Interviewer: The target is the molybdopterin synthase sulfur carrier subunit from unclassified Candidatus Bathyarchaeota: MSARALPVLVSKSLHVSVRFFTTLREVTGKKEETLEFPKGKTVTVDRVLKRLTQRYGREFVEYVYDGKTGEVKGFIQFLVNGRSTSSLKGLATRLADGDVLAIIPPVGGG

The starting design is a 66-residue minibinder: SAEEELEEQEEQVREMLRSYARELRRYRRGNKDPERYEDYLEVIRLLAELLADIEAKKRKRRKKKR

Backbone model:
């Protein structure tokens, strides 16, 4: 590999792509979105969800969180690069640069 | 327990697969929302992959029982 101008990646930023399906695609208006985080602090699924809450507000919160408990709805599946976060560390699952998080809600009002 | 959580997740994922399959048929028949139809196909594929991951983890846990 040549030492020439290969940029030092903006190595102080971590990029995570989030894929939205079904109702969440409608709520966000997007099929996919890339989020940027400072690398000095761990990025987890939970931290990504909080960022999405800030960006999309009430509509996002109502589909993802239980209004009574404030917790993420139990039927929502989170996959990191096609693998379940429940089989890793759930919402505490760490994300690496370039990871893809898929958020799969339950079918319709169900 | 971790075993109970895997079994519970497997059941949830199988139910989600059945539900998405039912809705896929409705969208296909209606032909009104091709993007949602494509979403349902992708979700079904991802849920099937998730089931495979769950099954692999269950097999691993059985091998660690001693």
């Amino acid at each position: 590999m040549s030492a020439r101008a290969l940029p030092v990646l903006v190595s102080k930023s971590l990029h995570v792509s989030v894929r939205f399906f079904t109702t969440l695609r409608e709520v966000t208006g997007k099929k996919e979105e890339t989020l940027e985080f400072p690398k000095g602090k761990t990025v987890t699924v939970d931290r990504v969800l909080k960022r999405l809450t800030q960006r999309y507000g009430r509509e996002f919160v109502e589909y993802v969180y239980d209004g009574k408990t404030g917790e993420v709805k139990g039927f929502i599946q989170f996959l990191v690069n096609g693998r379940s976060t429940s089989s890793l560390k759930g919402l505490a699952t760490r994300l690496a640069d370039g990871d893809v998080l898929a958020i799969i809600p339950p079918v319709g009002g169900g | 327990s971790a075993e109970e959580e895997l079994e519970e997740q497997e059941e949830q994922v199988r139910e989600m697969l059945r539900s998405y399959a039912r809705e896929l048929r409705r969208y296909r028949r209606g032909n009104k929302d091709p993007e949602r139809y494509e979403d349902y196909l992708e979700v079904i594929r991802l849920l099937a992959e998730l089931l495979a991951d769950i099954e692999a983890k269950k097999r691993k846990r059985r091998k660690k029982k001693r």

Where do they meet?

Designer: Two binder helices cover the target's strand residues Gln77, Leu79 and Ile104 and loop residues Phe21, Phe75 and Val107, with charged groups such as Arg19, Arg25 and Arg83 nearby. All structures and outcomes here are computed predictions, with no binding measurements behind them.

Interviewer: Binder Glu23, in the first helix, rests against target Val107. Does Glu23Met reduce affinity?

Designer: No, predicted affinity seems steady. Methionine also rests on Val107, and added packing elsewhere brings no evident benefit. The starting design remains the incumbent, the one to beat.

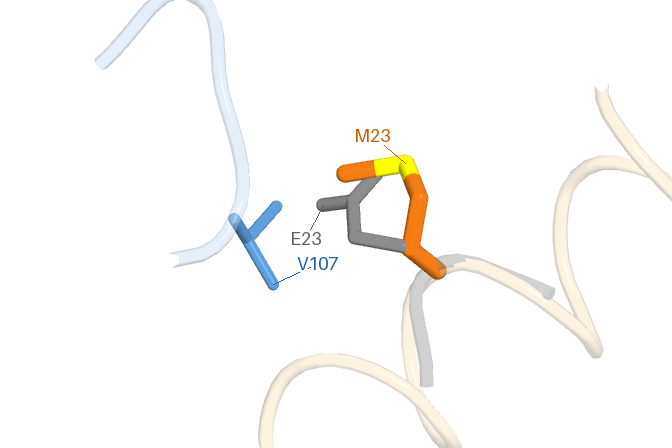
Glu23Met beside target Val107, with the old side chain gray, the new one orange and target residues blue. The close-ups each come from a single predicted structure, whose polar contacts are dashed; the discussion ignores those that don't recur across predictions.

Interviewer: Binder Glu15, in the same helix, has no stable target contact. Would Glu15Phe bind better or worse?

Designer: Better, by prediction, and it becomes the incumbent. The ring meets target Phe75, while binder Met16 gains target Phe75 and Ile104, and binder Leu50 gains target Leu79. Pairing aromatic rings probably extends the hydrophobic interface.

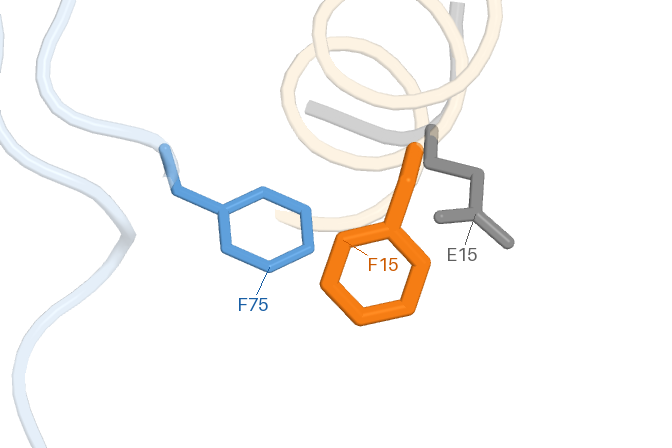
Glu15Phe with target Phe75.

Interviewer: Rate Gln12Lys/Ser19Ala/Lys57Gln. Binder Gln12 touches target Phe75 and hydrogen-bonds to Gln77, Ser19 meets target Val107, and Lys57 grazes target Ser84 and Ser86.

Designer: Most likely neutral for predicted binding, so the incumbent stays. Lys12 keeps Phe75 but trades Gln77 for the target's Gly74 backbone, Ala19 keeps Val107, and Gln57 has no lasting partner. Individual effects could be offsetting one another.

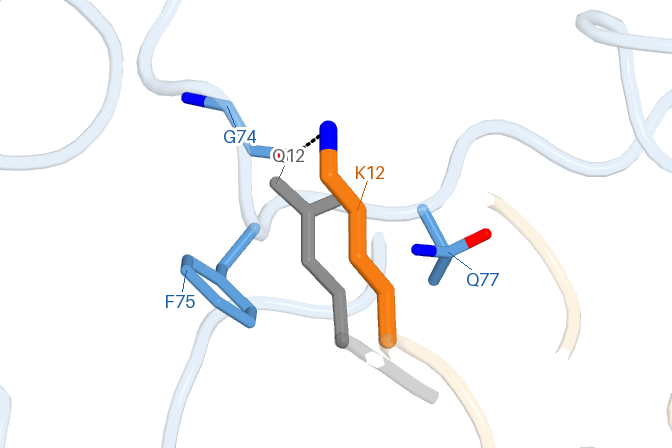
Gln12Lys with target Gly74, Phe75 and Gln77.

Interviewer: Binder Glu11 has no regular partner, while Glu49 and Arg61 only brush target Gly82 and Leu88, respectively. Does Glu11Arg/Glu49Asn/Arg61Val reduce affinity?

Designer: No, modelled affinity seems to increase, and all three carry forward. None of the new residues consistently touches the target, so contacts don't explain the gain, and no single substitution can take credit.

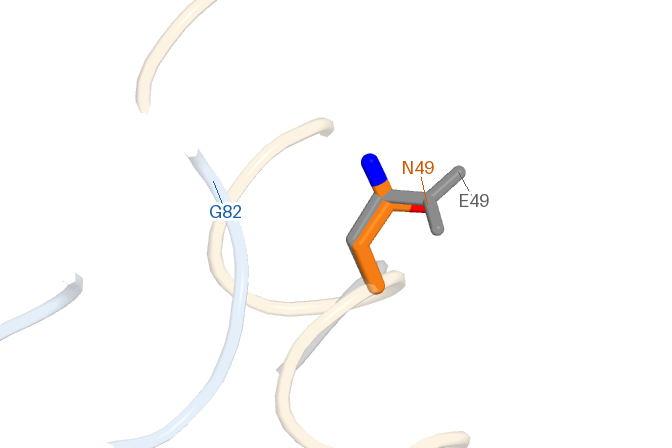
Glu49Asn with target Gly82.

Interviewer: Binder Glu23 meets target Val107, Glu35 forms salt bridges with target Arg25 and Lys31, and Asp53 bridges to target Arg83 and hydrogen-bonds to Ser84. Would Glu23Met/Glu35Asp/Asp53Asn bind better or worse?

Designer: Far worse than the incumbent in the prediction, so it is dropped. Met23 retains Val107, but the shorter Asp35 hardly reaches Arg25, and uncharged Asn53 loses its partners. Those lost polar links are the likely cause, though their shares can't be separated.

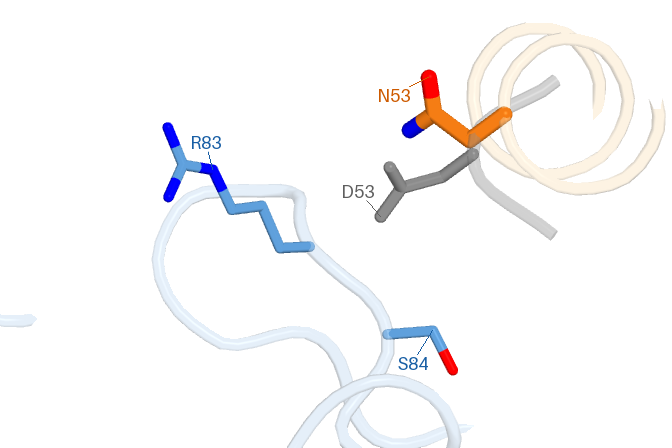
Asp53Asn with target Arg83 and Ser84.

Interviewer: Binder Tyr40, in the second helix, leans on target Thr22. How does Tyr40His rate?

Designer: Neutral, the prediction suggests, and tyrosine stays. Histidine also lies against Thr22, so a smaller ring apparently suffices.

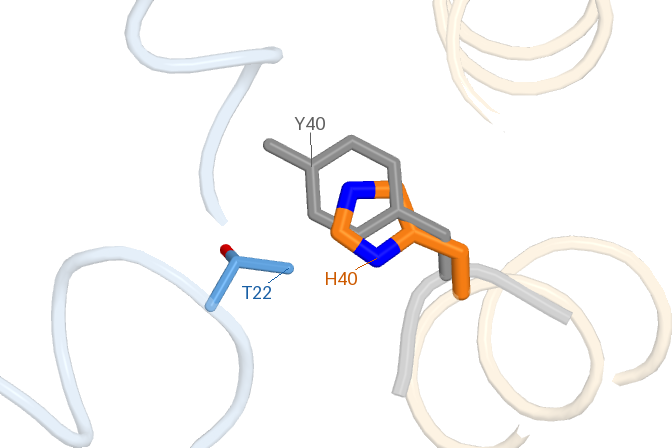
Tyr40His with target Thr22.

Interviewer: In this incumbent, binder Lys57 hydrogen-bonds to target Ser84 and the Thr85 backbone. Does Lys57Glu reduce affinity?

Designer: No, computed affinity seems steady, and the incumbent stands. Glutamate makes no persistent contact, suggesting that those bonds contribute little, perhaps because water can replace them.

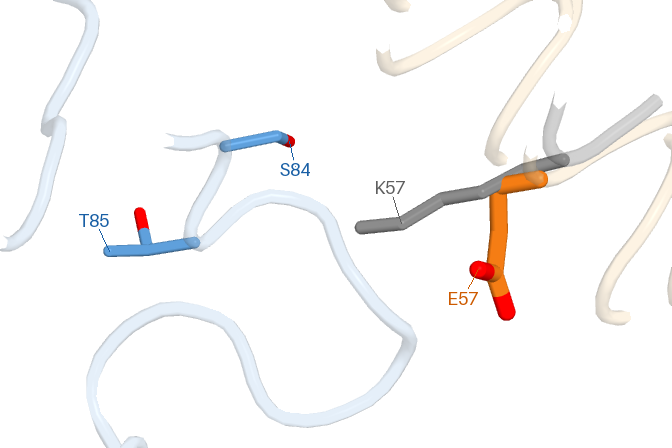
Lys57Glu with target Ser84 and Thr85.

Interviewer: Binder Asp39, in the second helix, sits against target Phe21, Thr22 and Arg25, with a hydrogen bond to the Thr22 backbone and a salt bridge to Arg25. Would Asp39Met bind better or worse?

Designer: Better, as modelled, making it the new incumbent. Methionine gives up both polar links but packs against all three residues, while binder Tyr40 shifts from target Thr22 to Val107. A flexible nonpolar chain probably suits the phenyl ring and the arginine's carbon stem, and avoids the cost of stripping water from a charge.

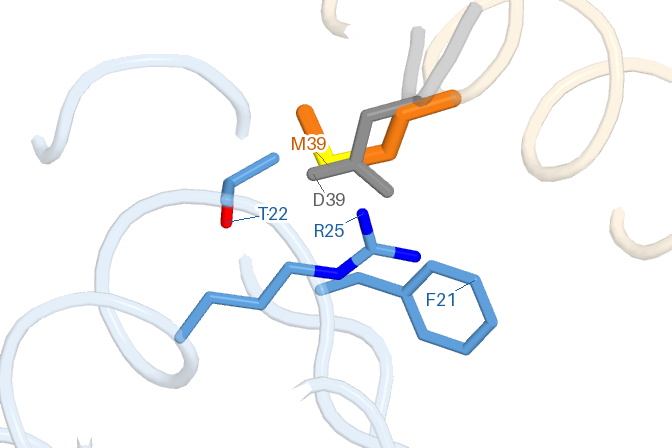
Asp39Met with target Phe21, Thr22 and Arg25.

Interviewer: Binder Glu5, early in the first helix, just grazes target Leu88. Rate Glu5Tyr.

Designer: Most likely harmful to predicted binding, so it isn't kept. Tyrosine lies against target Ser87 and Leu88 and bonds to the Ser87 backbone, while binder Glu35 loses its packing with target Lys31. The contacts don't readily explain the decline.

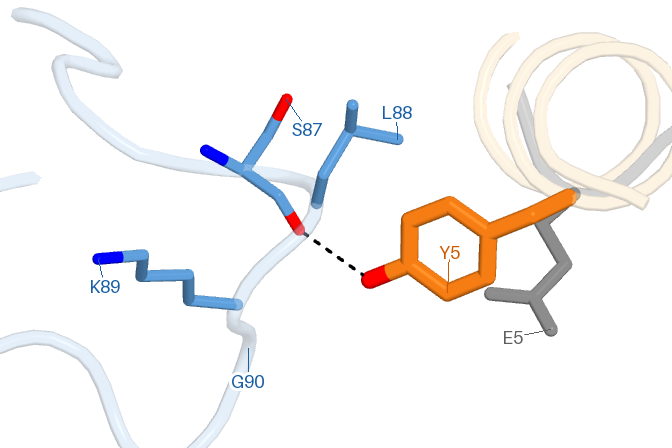
Glu5Tyr with target Ser87, Leu88, Lys89 and Gly90.

Interviewer: Binder Glu42, in the second helix, forms a salt bridge with target Arg19 and touches Phe21. Does Glu42Asp reduce affinity?

Designer: No, affinity is expected to hold, and glutamate stays. Aspartate loses Phe21 but keeps the salt bridge, which may be this position's more useful role.

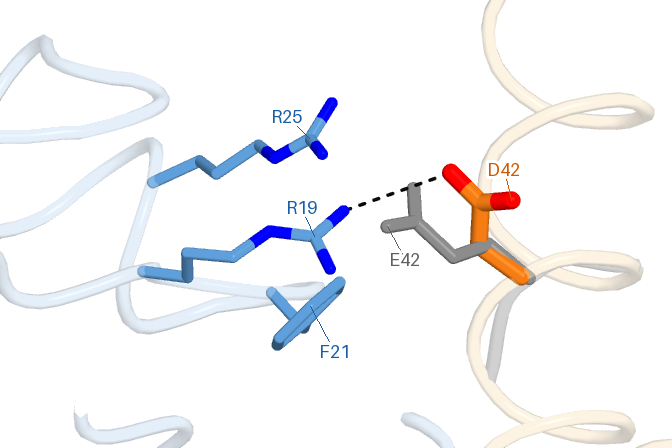
Glu42Asp with target Arg19, Phe21 and Arg25.

Interviewer: Binder Gln12 now touches target Phe75 and hydrogen-bonds to both Gln77 and the Gly74 backbone. Would Gln12Lys alone bind better or worse?

Designer: Worse than the incumbent, by prediction, so glutamine remains. Lysine keeps Gly74 and Phe75 but loses Gln77, and binder Lys57 loses target Thr85. Glutamine's amide may fit Gln77 better, although the earlier neutral candidate containing Lys12 suggests that context matters.

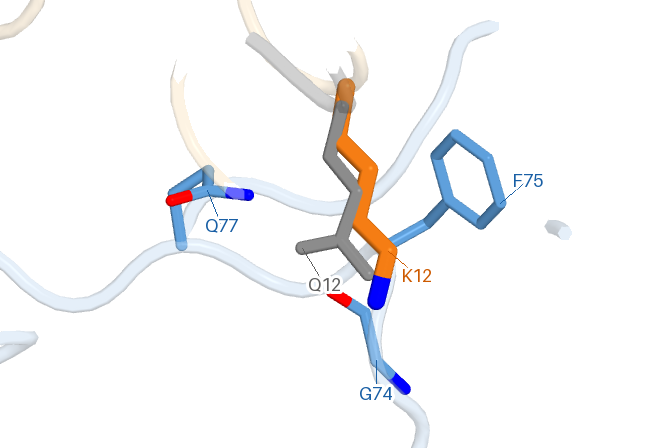
Gln12Lys with target Gly74, Phe75 and Gln77.

Interviewer: Binder Leu6, in the first helix, nestles against target Leu88. How would you rate Leu6Asn?

Designer: Harmful, the prediction suggests, and it is set aside. Asparagine loses that contact, and binder Asp53 and Lys57 lose contacts around target Ser84. The leucine pair plausibly steadies this end of the interface.

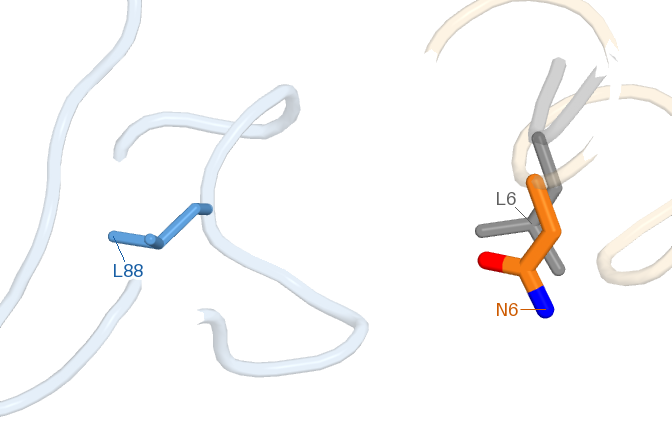
Leu6Asn with target Leu88.

Interviewer: Binder Gln12 contacts target Gly74, Phe75 and Gln77, Ser19 meets target Val107, and Met39 covers target Phe21, Thr22 and Arg25. Does Gln12Lys/Ser19Ala/Met39Asp reduce affinity?

Designer: Yes, predicted affinity falls sharply, and the incumbent holds. Lys12 loses Gln77, Ala19 keeps Val107, and Asp39 recovers its polar links, while binder Asp53 loses its bridge to target Arg83. Lys12 and Asp39 are each disfavored in single comparisons, so both probably contribute.

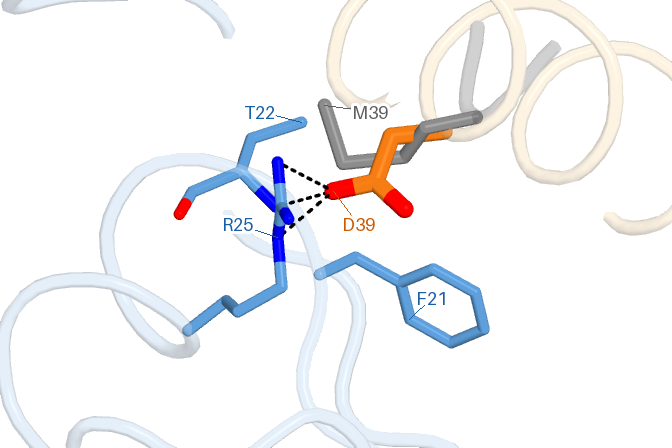
Met39Asp with target Phe21, Thr22 and Arg25.

Interviewer: Binder Glu5 skims target Leu88, Met39 covers the target's Phe21 patch, and Leu50 spans target Gln77, Leu79 and Ser84. Would Glu5Tyr/Met39Asp/Leu50Val bind better or worse?

Designer: Far worse, as computed, so nothing carries forward. Tyr5 meets target Ser86, Asp39 has only a salt bridge to target Arg25, and the shorter Val50 misses Gln77. With the other two already unfavorable individually, valine's share is uncertain.

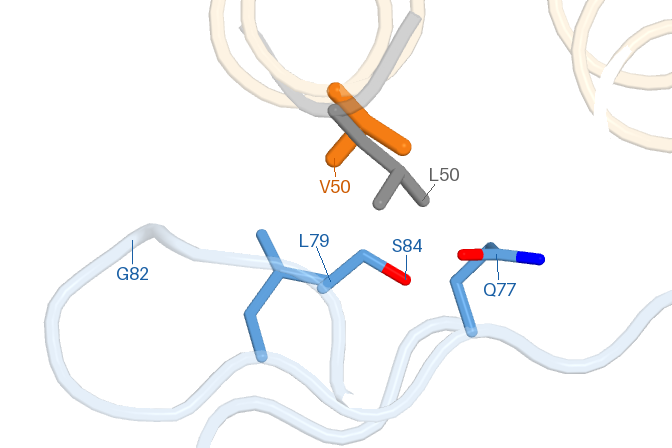
Leu50Val with target Gln77, Leu79, Gly82 and Ser84.

Interviewer: Rate Gln12Lys/Met39Asp/Lys57Gln. Binder Gln12 and Met39 start with the same partners, around target Phe75 and Phe21, and Lys57 bonds to target Ser84 and Thr85.

Designer: Most likely very harmful to modelled binding, and it is discarded. Lys12 again loses target Gln77, Asp39 regains its polar links, and Gln57 moves to target Leu88. Aspartate touches everything methionine does here, hinting that the kind of side chain matters more than contact alone.

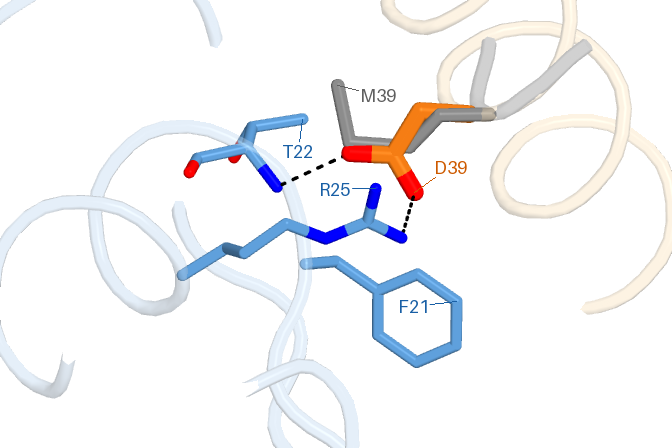
Met39Asp with target Phe21, Thr22 and Arg25.

Interviewer: Binder Asn49, within the second helix, only brushes target Gly82. Does Asn49Pro reduce affinity?

Designer: Yes, computed affinity seems to decrease, so asparagine stays. Proline has no stable partner, and binder Gln9, Gln12 and Val13 lose target Gln77, despite some new packing elsewhere. Lacking a backbone amide hydrogen, proline may distort its helix and shift the neighboring one.

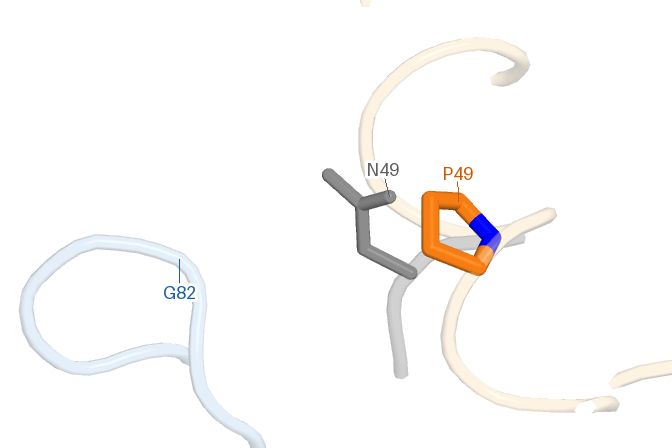
Asn49Pro with target Gly82.

Interviewer: Binder Glu23 still rests on target Val107. Would Glu23Met bind better or worse on this incumbent?

Designer: Neither; predicted binding is about the same, and it isn't adopted. Methionine keeps Val107 while binder Tyr40 loses it. Either side chain seems adequate for this contact.

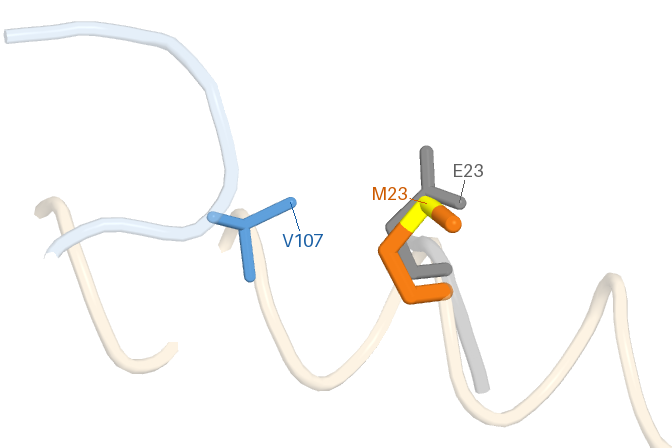
Glu23Met with target Val107.

Interviewer: Which candidate is best overall?

Designer: The one carrying Glu11Arg/Glu15Phe/Asp39Met/Glu49Asn/Arg61Val. It is predicted to bind far better than the start, with a confidently modelled interface: SAEEELEEQERQVRFMLRSYARELRRYRRGNKDPERYEMYLEVIRLLANLLADIEAKKRKVRKKKR

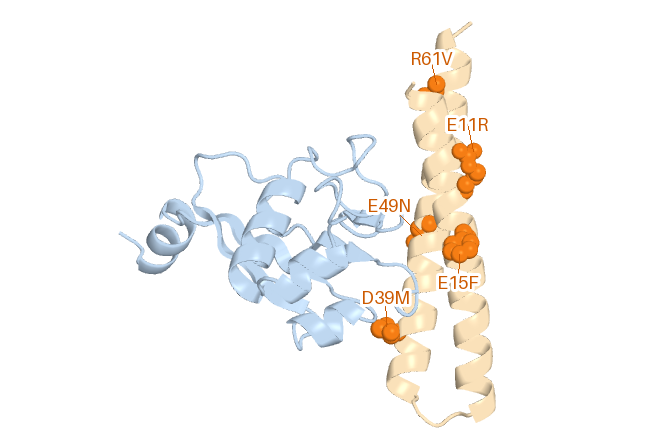
The final complex, with the target pale blue, the binder pale orange and side chains that differ from the start as orange spheres.

Interviewer: What does this target want from a binder?

Designer: The predictions favor hydrophobic coverage: an aromatic ring at binder position 15 for target Phe75, methionine at 39 for target Phe21, Thr22 and Arg25, and leucine at 6 for target Leu88. Binder Met16, Tyr20, Val43, Leu46, Leu47 and Leu50 fill out the modelled core, though none is varied alone.

Among polar residues, they favor glutamine at 12 for target Gln77 and, less certainly, glutamate at 35 and aspartate at 53 for target Lys31 and Arg83. Binder Arg11, Asn49 and Val61 are favored as a group, while positions 23, 40, 42 and 57 tolerate the single substitutions tried.

They disfavor aspartate at 39, asparagine at 6, proline at 49, tyrosine at 5 and, in the final design, lysine at 12. An extra salt bridge or hydrogen bond does not by itself mean stronger predicted binding.